# Designing a nanobody against a Lactobacillales transposase

The target is a transposase from Lactobacillales, possibly a single domain of it: MRYYGQRLIALSQSKANVLATMVDQTKDLPEYDIYQSIPGFSDKTVVSLIAELGDLHRFATSNKLNAFIGIDLRFNDSGDYKSSGFITKRGNTIARKVLFKSISNIASTATYGHQNHINDWYQKKKQSSMSKGTKKIAICAMSRLLRTMHYLVLNNQLYDYDTASKL

The starting nanobody, numbered sequentially like the target, is: QVQLVESGGGMVQPGGSLRLSCAASGFTFSDYGMSWVRRAPGKGPEWVSYIMARSGNTLYADSVKGRFTISRDNAKNTLYLQMNSLKPEDTALYYCARFEGGWYGHGYWGQGTQVTVSS

This is the structural model for those sequences.
Amino acid sequence: MRYYGQRLIALSQSKANVLATMVDQTKDLPEYDIYQSIPGFSDKTVVSLIAELGDLHRFATSNKLNAFIGIDLRFNDSGDYKSSGFITKRGNTIARKVLFKSISNIASTATYGHQNHINDWYQKKKQSSMSKGTKKIAICAMSRLLRTMHYLVLNNQLYDYDTASKL
Amino acid sequence: QVQLVESGGGMVQPGGSLRLSCAASGFTFSDYGMSWVRRAPGKGPEWVSYIMARSGNTLYADSVKGRFTISRDNAKNTLYLQMNSLKPEDTALYYCARFEGGWYGHGYWGQGTQVTVSS
């Protein structure tokens, strides 16, 4: 049916036009290039996170950013998972989904030689856990990723692997 | 055919100043954010400074804030780094790099220009 095909093309073009407009509106923000410097972040990821998170300067700490997203801050800094079940029903669902997918993108980017300290930690924890609780480990990786994003924005810096790997 | 050619390096005493230049060709310079990256002896690359393509907003590593100033002249397709109050730890090979974003990071680099700070 040519009518359905024409509608699908029109809807697809409308989505592409909206994305292009969002890129044009955000590409002059420091956050756009800052997030783009993190290995594994695509244009769509960057635009989505800017739209959902807004200006990260409004969060005094990365813990408050985690709370806004709906990730419980009962994770310790070693990455040991304690609980996240109740917080996943609150906060920004779209941002959580984008960040969760980003963990796999970061791992994929590392196989092409683009190192990311989040992937270093993530793979190490997966190995020590013998693949048990991989989703819970990924959620903890998301919290570490948010901490990295928050630091870079607040300090007006691009991502640097050597600097980040020492934090 | 992206080409980036750095110049202006040299030997200076601590506290001295240098101005690095990077001549860009083979692409529309004004469309790209640009970085300076340095590699100290025996160390990996360290990002130093970045300038955005459109807004001209500048970003600096903590180690150089207040001492270094990045700038660009889009009419001349040239990137600059003014380096003041130089320290021995600034000794490195300094590269001009084009920011690609996403998967690629900084995909095109020059050959570098050596900066040596020693008494």

All structures and outcomes here are computed predictions, with nothing measured in a laboratory.

## 1. R54H

The binder's Arg54, in CDR2, rests against target Lys27 and Asp28, its positive charge close to the lysine's. What does histidine do here?

The modelled interface deteriorates, so the starting design remains the incumbent, the best so far. The variant has no reliable pose. Arginine's attraction to Asp28 may outweigh its repulsion from Lys27.

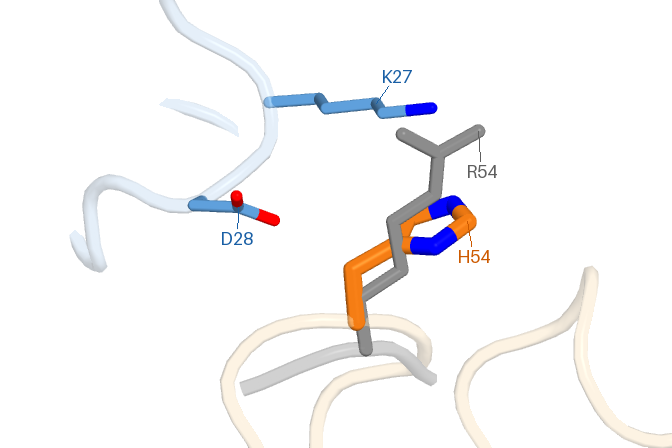
R54H beside target Lys27 and Asp28, with the old side chain gray, the new one orange and target residues blue. Each close-up shows one of several predicted models, with close polar atoms joined by dashes; the discussion ignores those that don't recur across predictions.

## 2. Y50W

Tyr50 in CDR2 hydrogen-bonds to target Asp33 and packs against both it and Leu158. How does a larger aromatic ring fare?

The predicted effect is negative, and the binder's placement becomes uncertain. Tryptophan lacks the hydroxyl and may be too broad for this space.

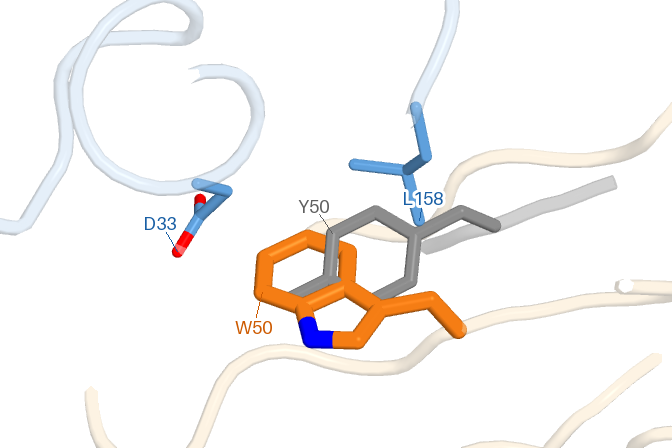
Y50W with target Asp33 and Leu158.

## 3. T28D and F99N

Thr28 in CDR1 has no lasting target contact, while Phe99 in CDR3 lies against target Asp33, Gln36 and Ser37. What if they become aspartate and asparagine?

The pair is predicted to diminish binding, and no dependable pose emerges. Losing the ring's packing against the target helix is a plausible cause, though neither mutation is tested alone.

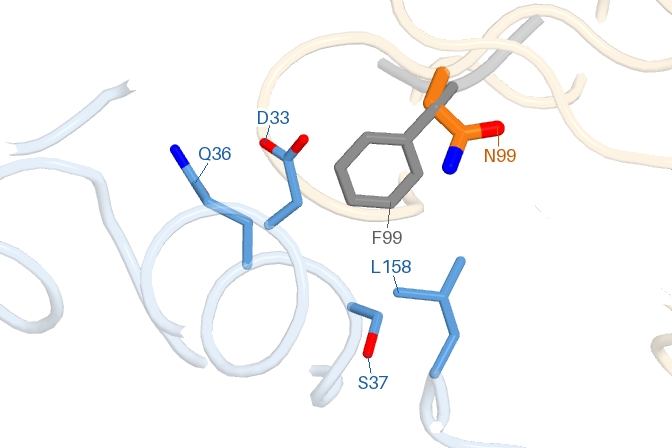
F99N, overlaid on the incumbent's pose, with target Asp33, Gln36, Ser37 and Leu158.

## 4. H106A

His106 in CDR3 only grazes target Leu158. What follows from trimming it to alanine?

The modelled interface deteriorates, leaving no trustworthy pose. So light a contact hardly explains the result, although histidine might help shape the loop.

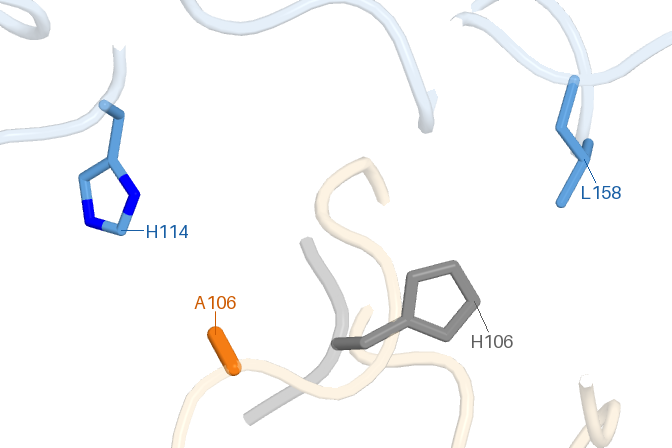
H106A, superimposed on the incumbent's pose, with target His114 and Leu158.

## 5. R54W and F99S

The binder's Arg54 meets target Lys27 and Asp28, and its Phe99 covers target Asp33, Gln36 and Ser37. What happens when the first position gains a ring and the second loses one?

The predicted effect is negative, with no clear binding geometry. Removing either arginine's charge or phenylalanine's flat surface could be responsible.

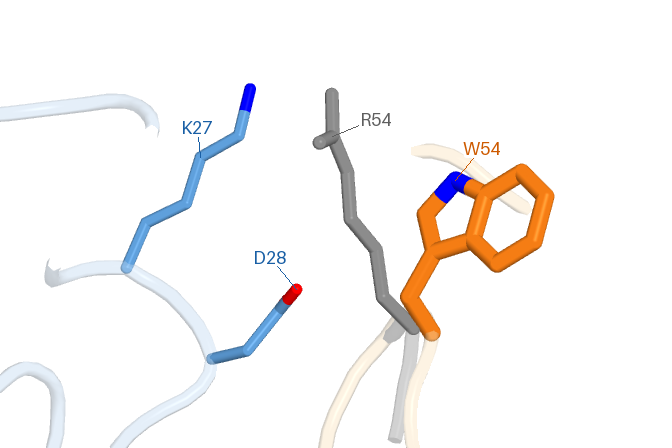
R54W, placed on the incumbent's pose, near target Lys27 and Asp28.

## 6. Y50Q

Can glutamine, which also donates hydrogen bonds, stand in for the binder's Tyr50 against target Asp33 and Leu158?

This mutation is predicted to diminish binding, and its contacts cannot be assigned reliably. Together with Y50W, it suggests that the site favors tyrosine's particular combination of ring and hydroxyl.

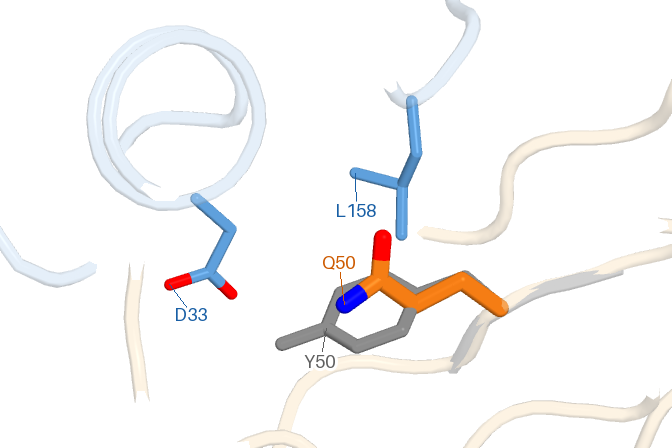
Y50Q, overlaid on the incumbent's pose, with target Asp33 and Leu158.

## 7. Y50S and F99Y

The binder's Tyr50 and Phe99 both touch target Asp33, the former also reaching Leu158 and the latter Gln36 and Ser37. What comes of shrinking one to serine and adding a hydroxyl to the other?

The modelled interface deteriorates and the pose is unresolved. Serine probably cannot span tyrosine's contacts, in keeping with the other mutations at position 50. The effect of F99Y alone is unknown.

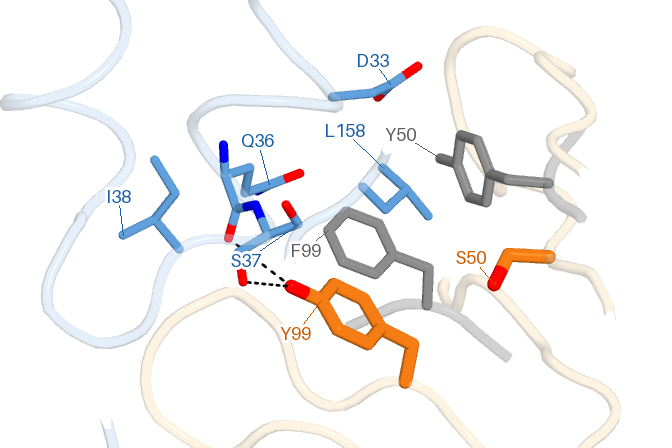
Y50S and F99Y among target Asp33, Gln36, Ser37, Ile38 and Leu158.

## 8. S55T and Y104G

Ser55 in CDR2 brushes target Asp28, and Tyr104 in CDR3 just reaches target His114. How do threonine and glycine compare?

The modelled interface improves greatly, making this variant the incumbent. Thr55 packs against target Asp28, while Gly104 has no steady contact. The binder's Trp103 gains packing against target Gly40 and loses its backbone hydrogen bond to His114. Threonine's extra methyl may fill a gap, and glycine may let CDR3 resettle, but their contributions cannot be separated.

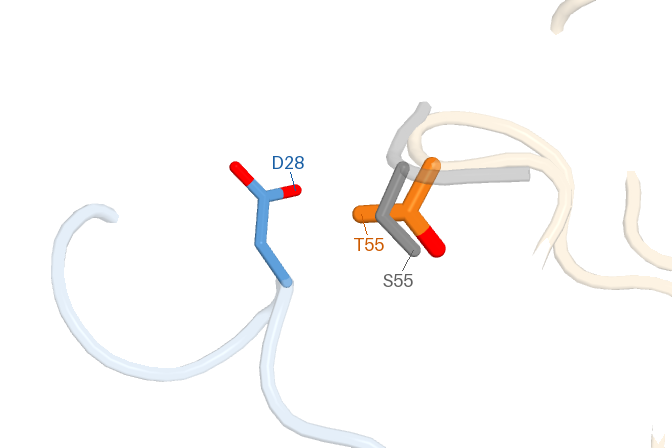
S55T next to target Asp28.

## 9. R54E and G104N

The incumbent's Arg54 forms a salt bridge with target Asp28 while still near Lys27, and its Gly104 has no regular partner. What if the charge is reversed and the glycine becomes asparagine?

The predicted effect is strongly negative, and no convincing pose remains. Glutamate would forfeit the salt bridge and could repel Asp28, while asparagine may restrict the loop.

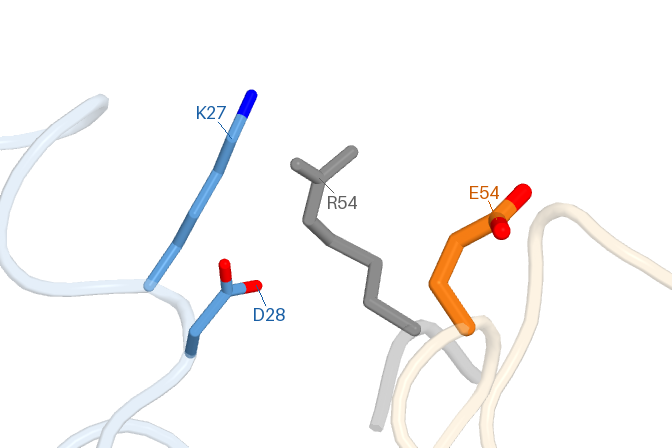
R54E, superimposed on the incumbent's pose, with target Lys27 and Asp28.

## 10. T58S

Thr58 in CDR2 makes no consistent contact with the target. Does removing its methyl group matter?

The mutation is predicted to diminish binding. Ser58 has no steady partner either, so the contacts offer no explanation. Threonine's preference for strand conformations might help support its neighbors.

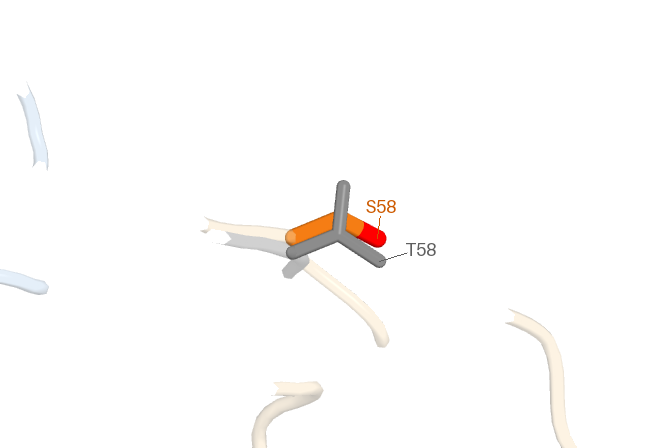
T58S, with no target residue near enough to draw.

## 11. M52L and G102K

Met52 in CDR2 lies against target Asp28 and Pro30, and the backbone of Gly102 in CDR3 hydrogen-bonds to target Gln36. What do leucine and lysine bring?

The modelled interface deteriorates sharply, and the binder cannot be placed with confidence. Branched leucine may fit less well than flexible methionine, or lysine may disturb a backbone shape that suits glycine.

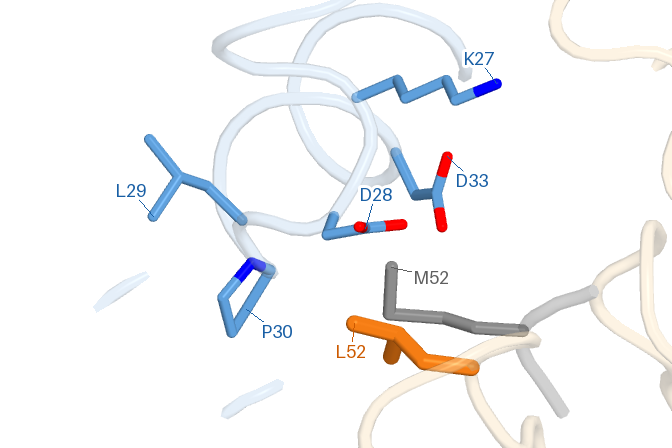
M52L beside target Lys27, Asp28, Leu29, Pro30 and Asp33.

## 12. L59V

Leu59 in CDR2 nestles among target Ile34, Asn156, Gln157 and Leu158. How does a smaller hydrophobic residue do?

Valine is predicted to diminish binding greatly and yields no reliable pose. Being shorter and branched nearer the backbone, it probably cannot fill leucine's space.

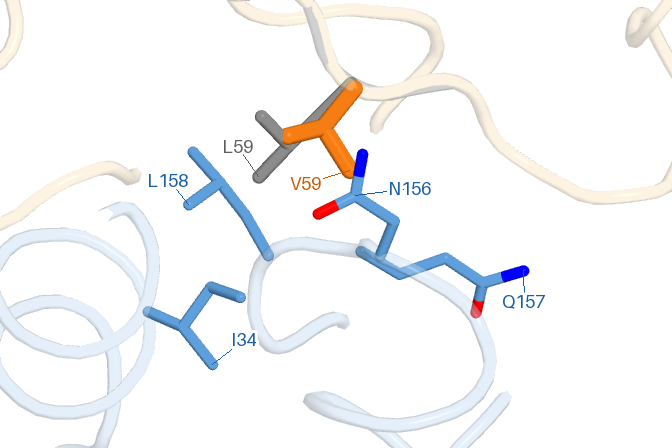
L59V, placed on the incumbent's pose, with target Ile34, Asn156, Gln157 and Leu158.

## 13. G101P

Gly101 in CDR3 makes only glancing contact with target Gln36. What is the effect of a rigid proline?

The predicted effect is negative. Pro101 does pack against Gln36, but the binder's Trp103 trades target Gly40 for His114. Stiffening the loop may therefore push the tryptophan into a less favorable spot.

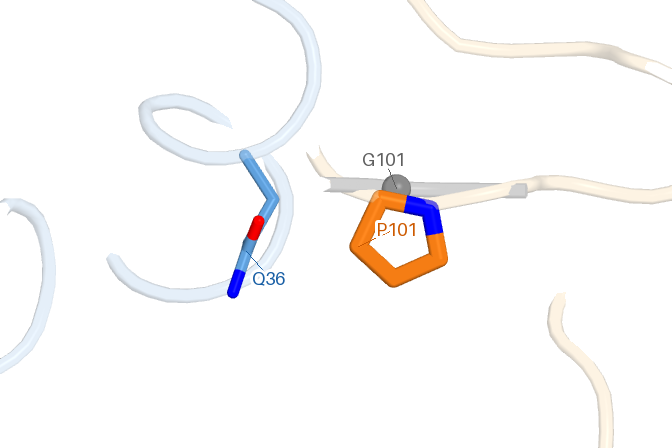
G101P next to target Gln36.

## 14. L59P

What does proline do in place of the binder's Leu59, which contacts target Ile34 and the stretch from Asn156 to Leu158?

The modelled interface deteriorates severely, with no settled pose. Like valine, proline lacks leucine's reach. It also has no backbone amide hydrogen, which could disrupt the strand.

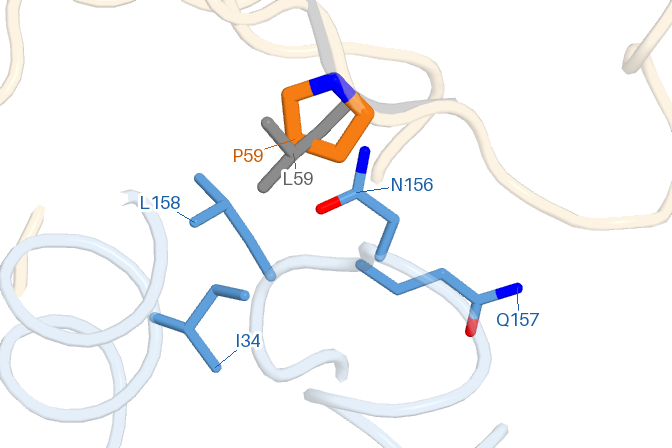
L59P, overlaid on the incumbent's pose, with target Ile34, Asn156, Gln157 and Leu158.

## 15. F99S and G102M

In CDR3, Phe99 rests on target Asp33, Gln36 and Ser37, while Gly102 bonds to that glutamine through its backbone. What if bulk moves from position 99 to position 102?

The predicted effect is strongly negative, and the new contacts are uncertain. Lost aromatic packing, crowding at the glycine's position, or both could account for it.

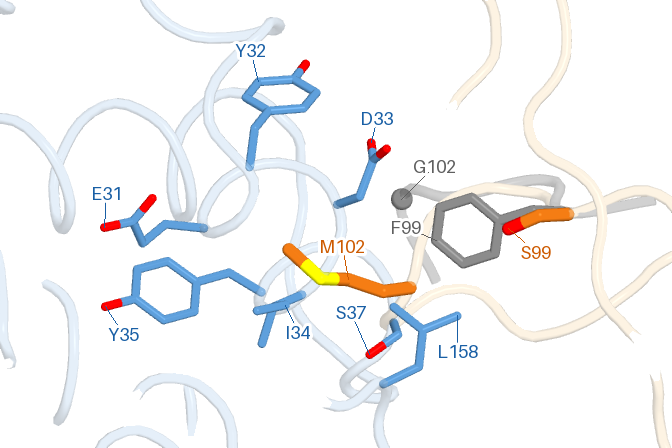
F99S and G102M, superimposed on the incumbent's pose, with target Glu31 through Tyr35, Ser37 and Leu158.

## 16. M52N

The binder's Met52 leans on target Asp28 and Pro30. How does a shorter, polar asparagine suit this patch?

The mutation is predicted to diminish binding. Asn52 hydrogen-bonds to target Asp33, and the binder's Trp103 regains its backbone bond to target His114. These bonds apparently do not make up for methionine's packing against the nonpolar proline ring.

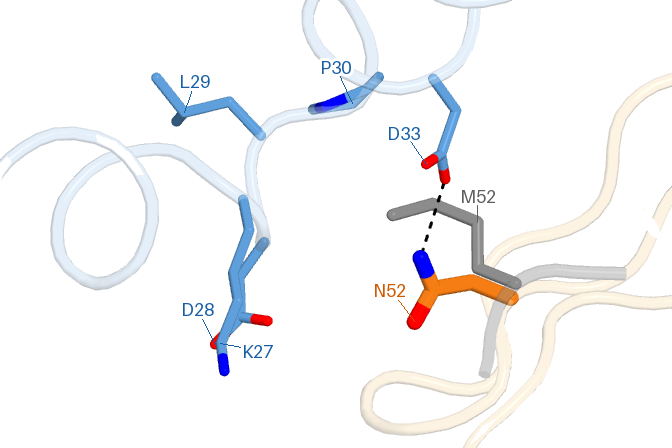
M52N with target Lys27, Asp28, Leu29, Pro30 and Asp33.

## 17. N57T

Asn57 in CDR2 lightly touches target Pro30. What changes with threonine?

The modelled interface improves, and the variant becomes the incumbent. Thr57 still only skims Pro30, so this contact does not explain the gain. Threonine may better suit the local backbone.

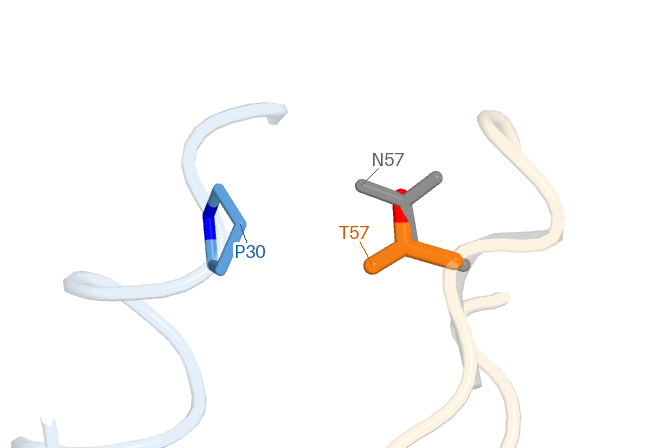
N57T near target Pro30.

## What this target wants from a binder

The best design carries S55T, Y104G and N57T, and its confidently modelled interface is greatly improved over the start: QVQLVESGGGMVQPGGSLRLSCAASGFTFSDYGMSWVRRAPGKGPEWVSYIMARTGTTLYADSVKGRFTISRDNAKNTLYLQMNSLKPEDTALYYCARFEGGWGGHGYWGQGTQVTVSS

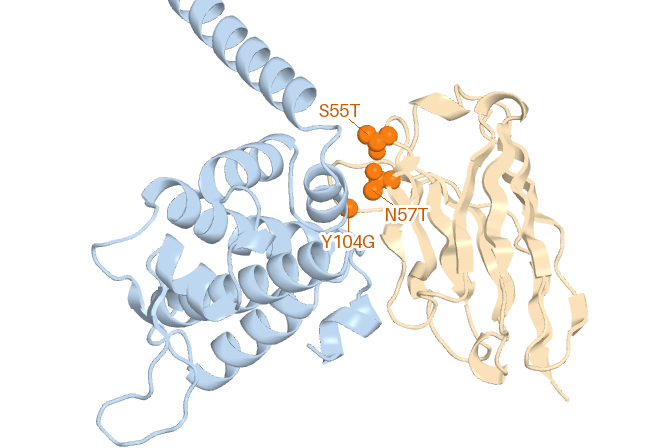
The final complex, with the target pale blue, the binder pale orange and side chains that differ from the start as orange spheres.

The predictions favor a binder that covers the target helix around Asp33 and the loop from Asn156 to Asp160. The clearest preferences lie in CDR2. Tyr50 supplies a ring and a hydroxyl for target Asp33, Met52 a flexible nonpolar chain for target Pro30, Arg54 a positive charge for target Asp28, and Leu59 enough hydrophobic reach for target Ile34 and Leu158. Threonine is favored at positions 57 and 58, despite little direct contact.

In CDR3, the favored arrangement has Phe99 against the helix, Trp103 against target Gly40 and Thr109, and glycines at 101, 102 and 104. The last two make backbone hydrogen bonds to target Gln36 in the final model. The binder's Thr55 and Gly104 are supported only as a pair, and the evidence for its Phe99 and Gly102 also comes from double mutations.

The framework contributes too, though it is untested by mutation. Its Trp47 packs along target Gln157, Leu158 and Asp160, while its Tyr60, Asp62 and Lys65 add hydrogen bonds nearby.

The predictions argue against replacing the binder's Tyr50 or Arg54, shortening its Leu59, putting proline at position 101, or trading the packing of its Met52 for a hydrogen bond.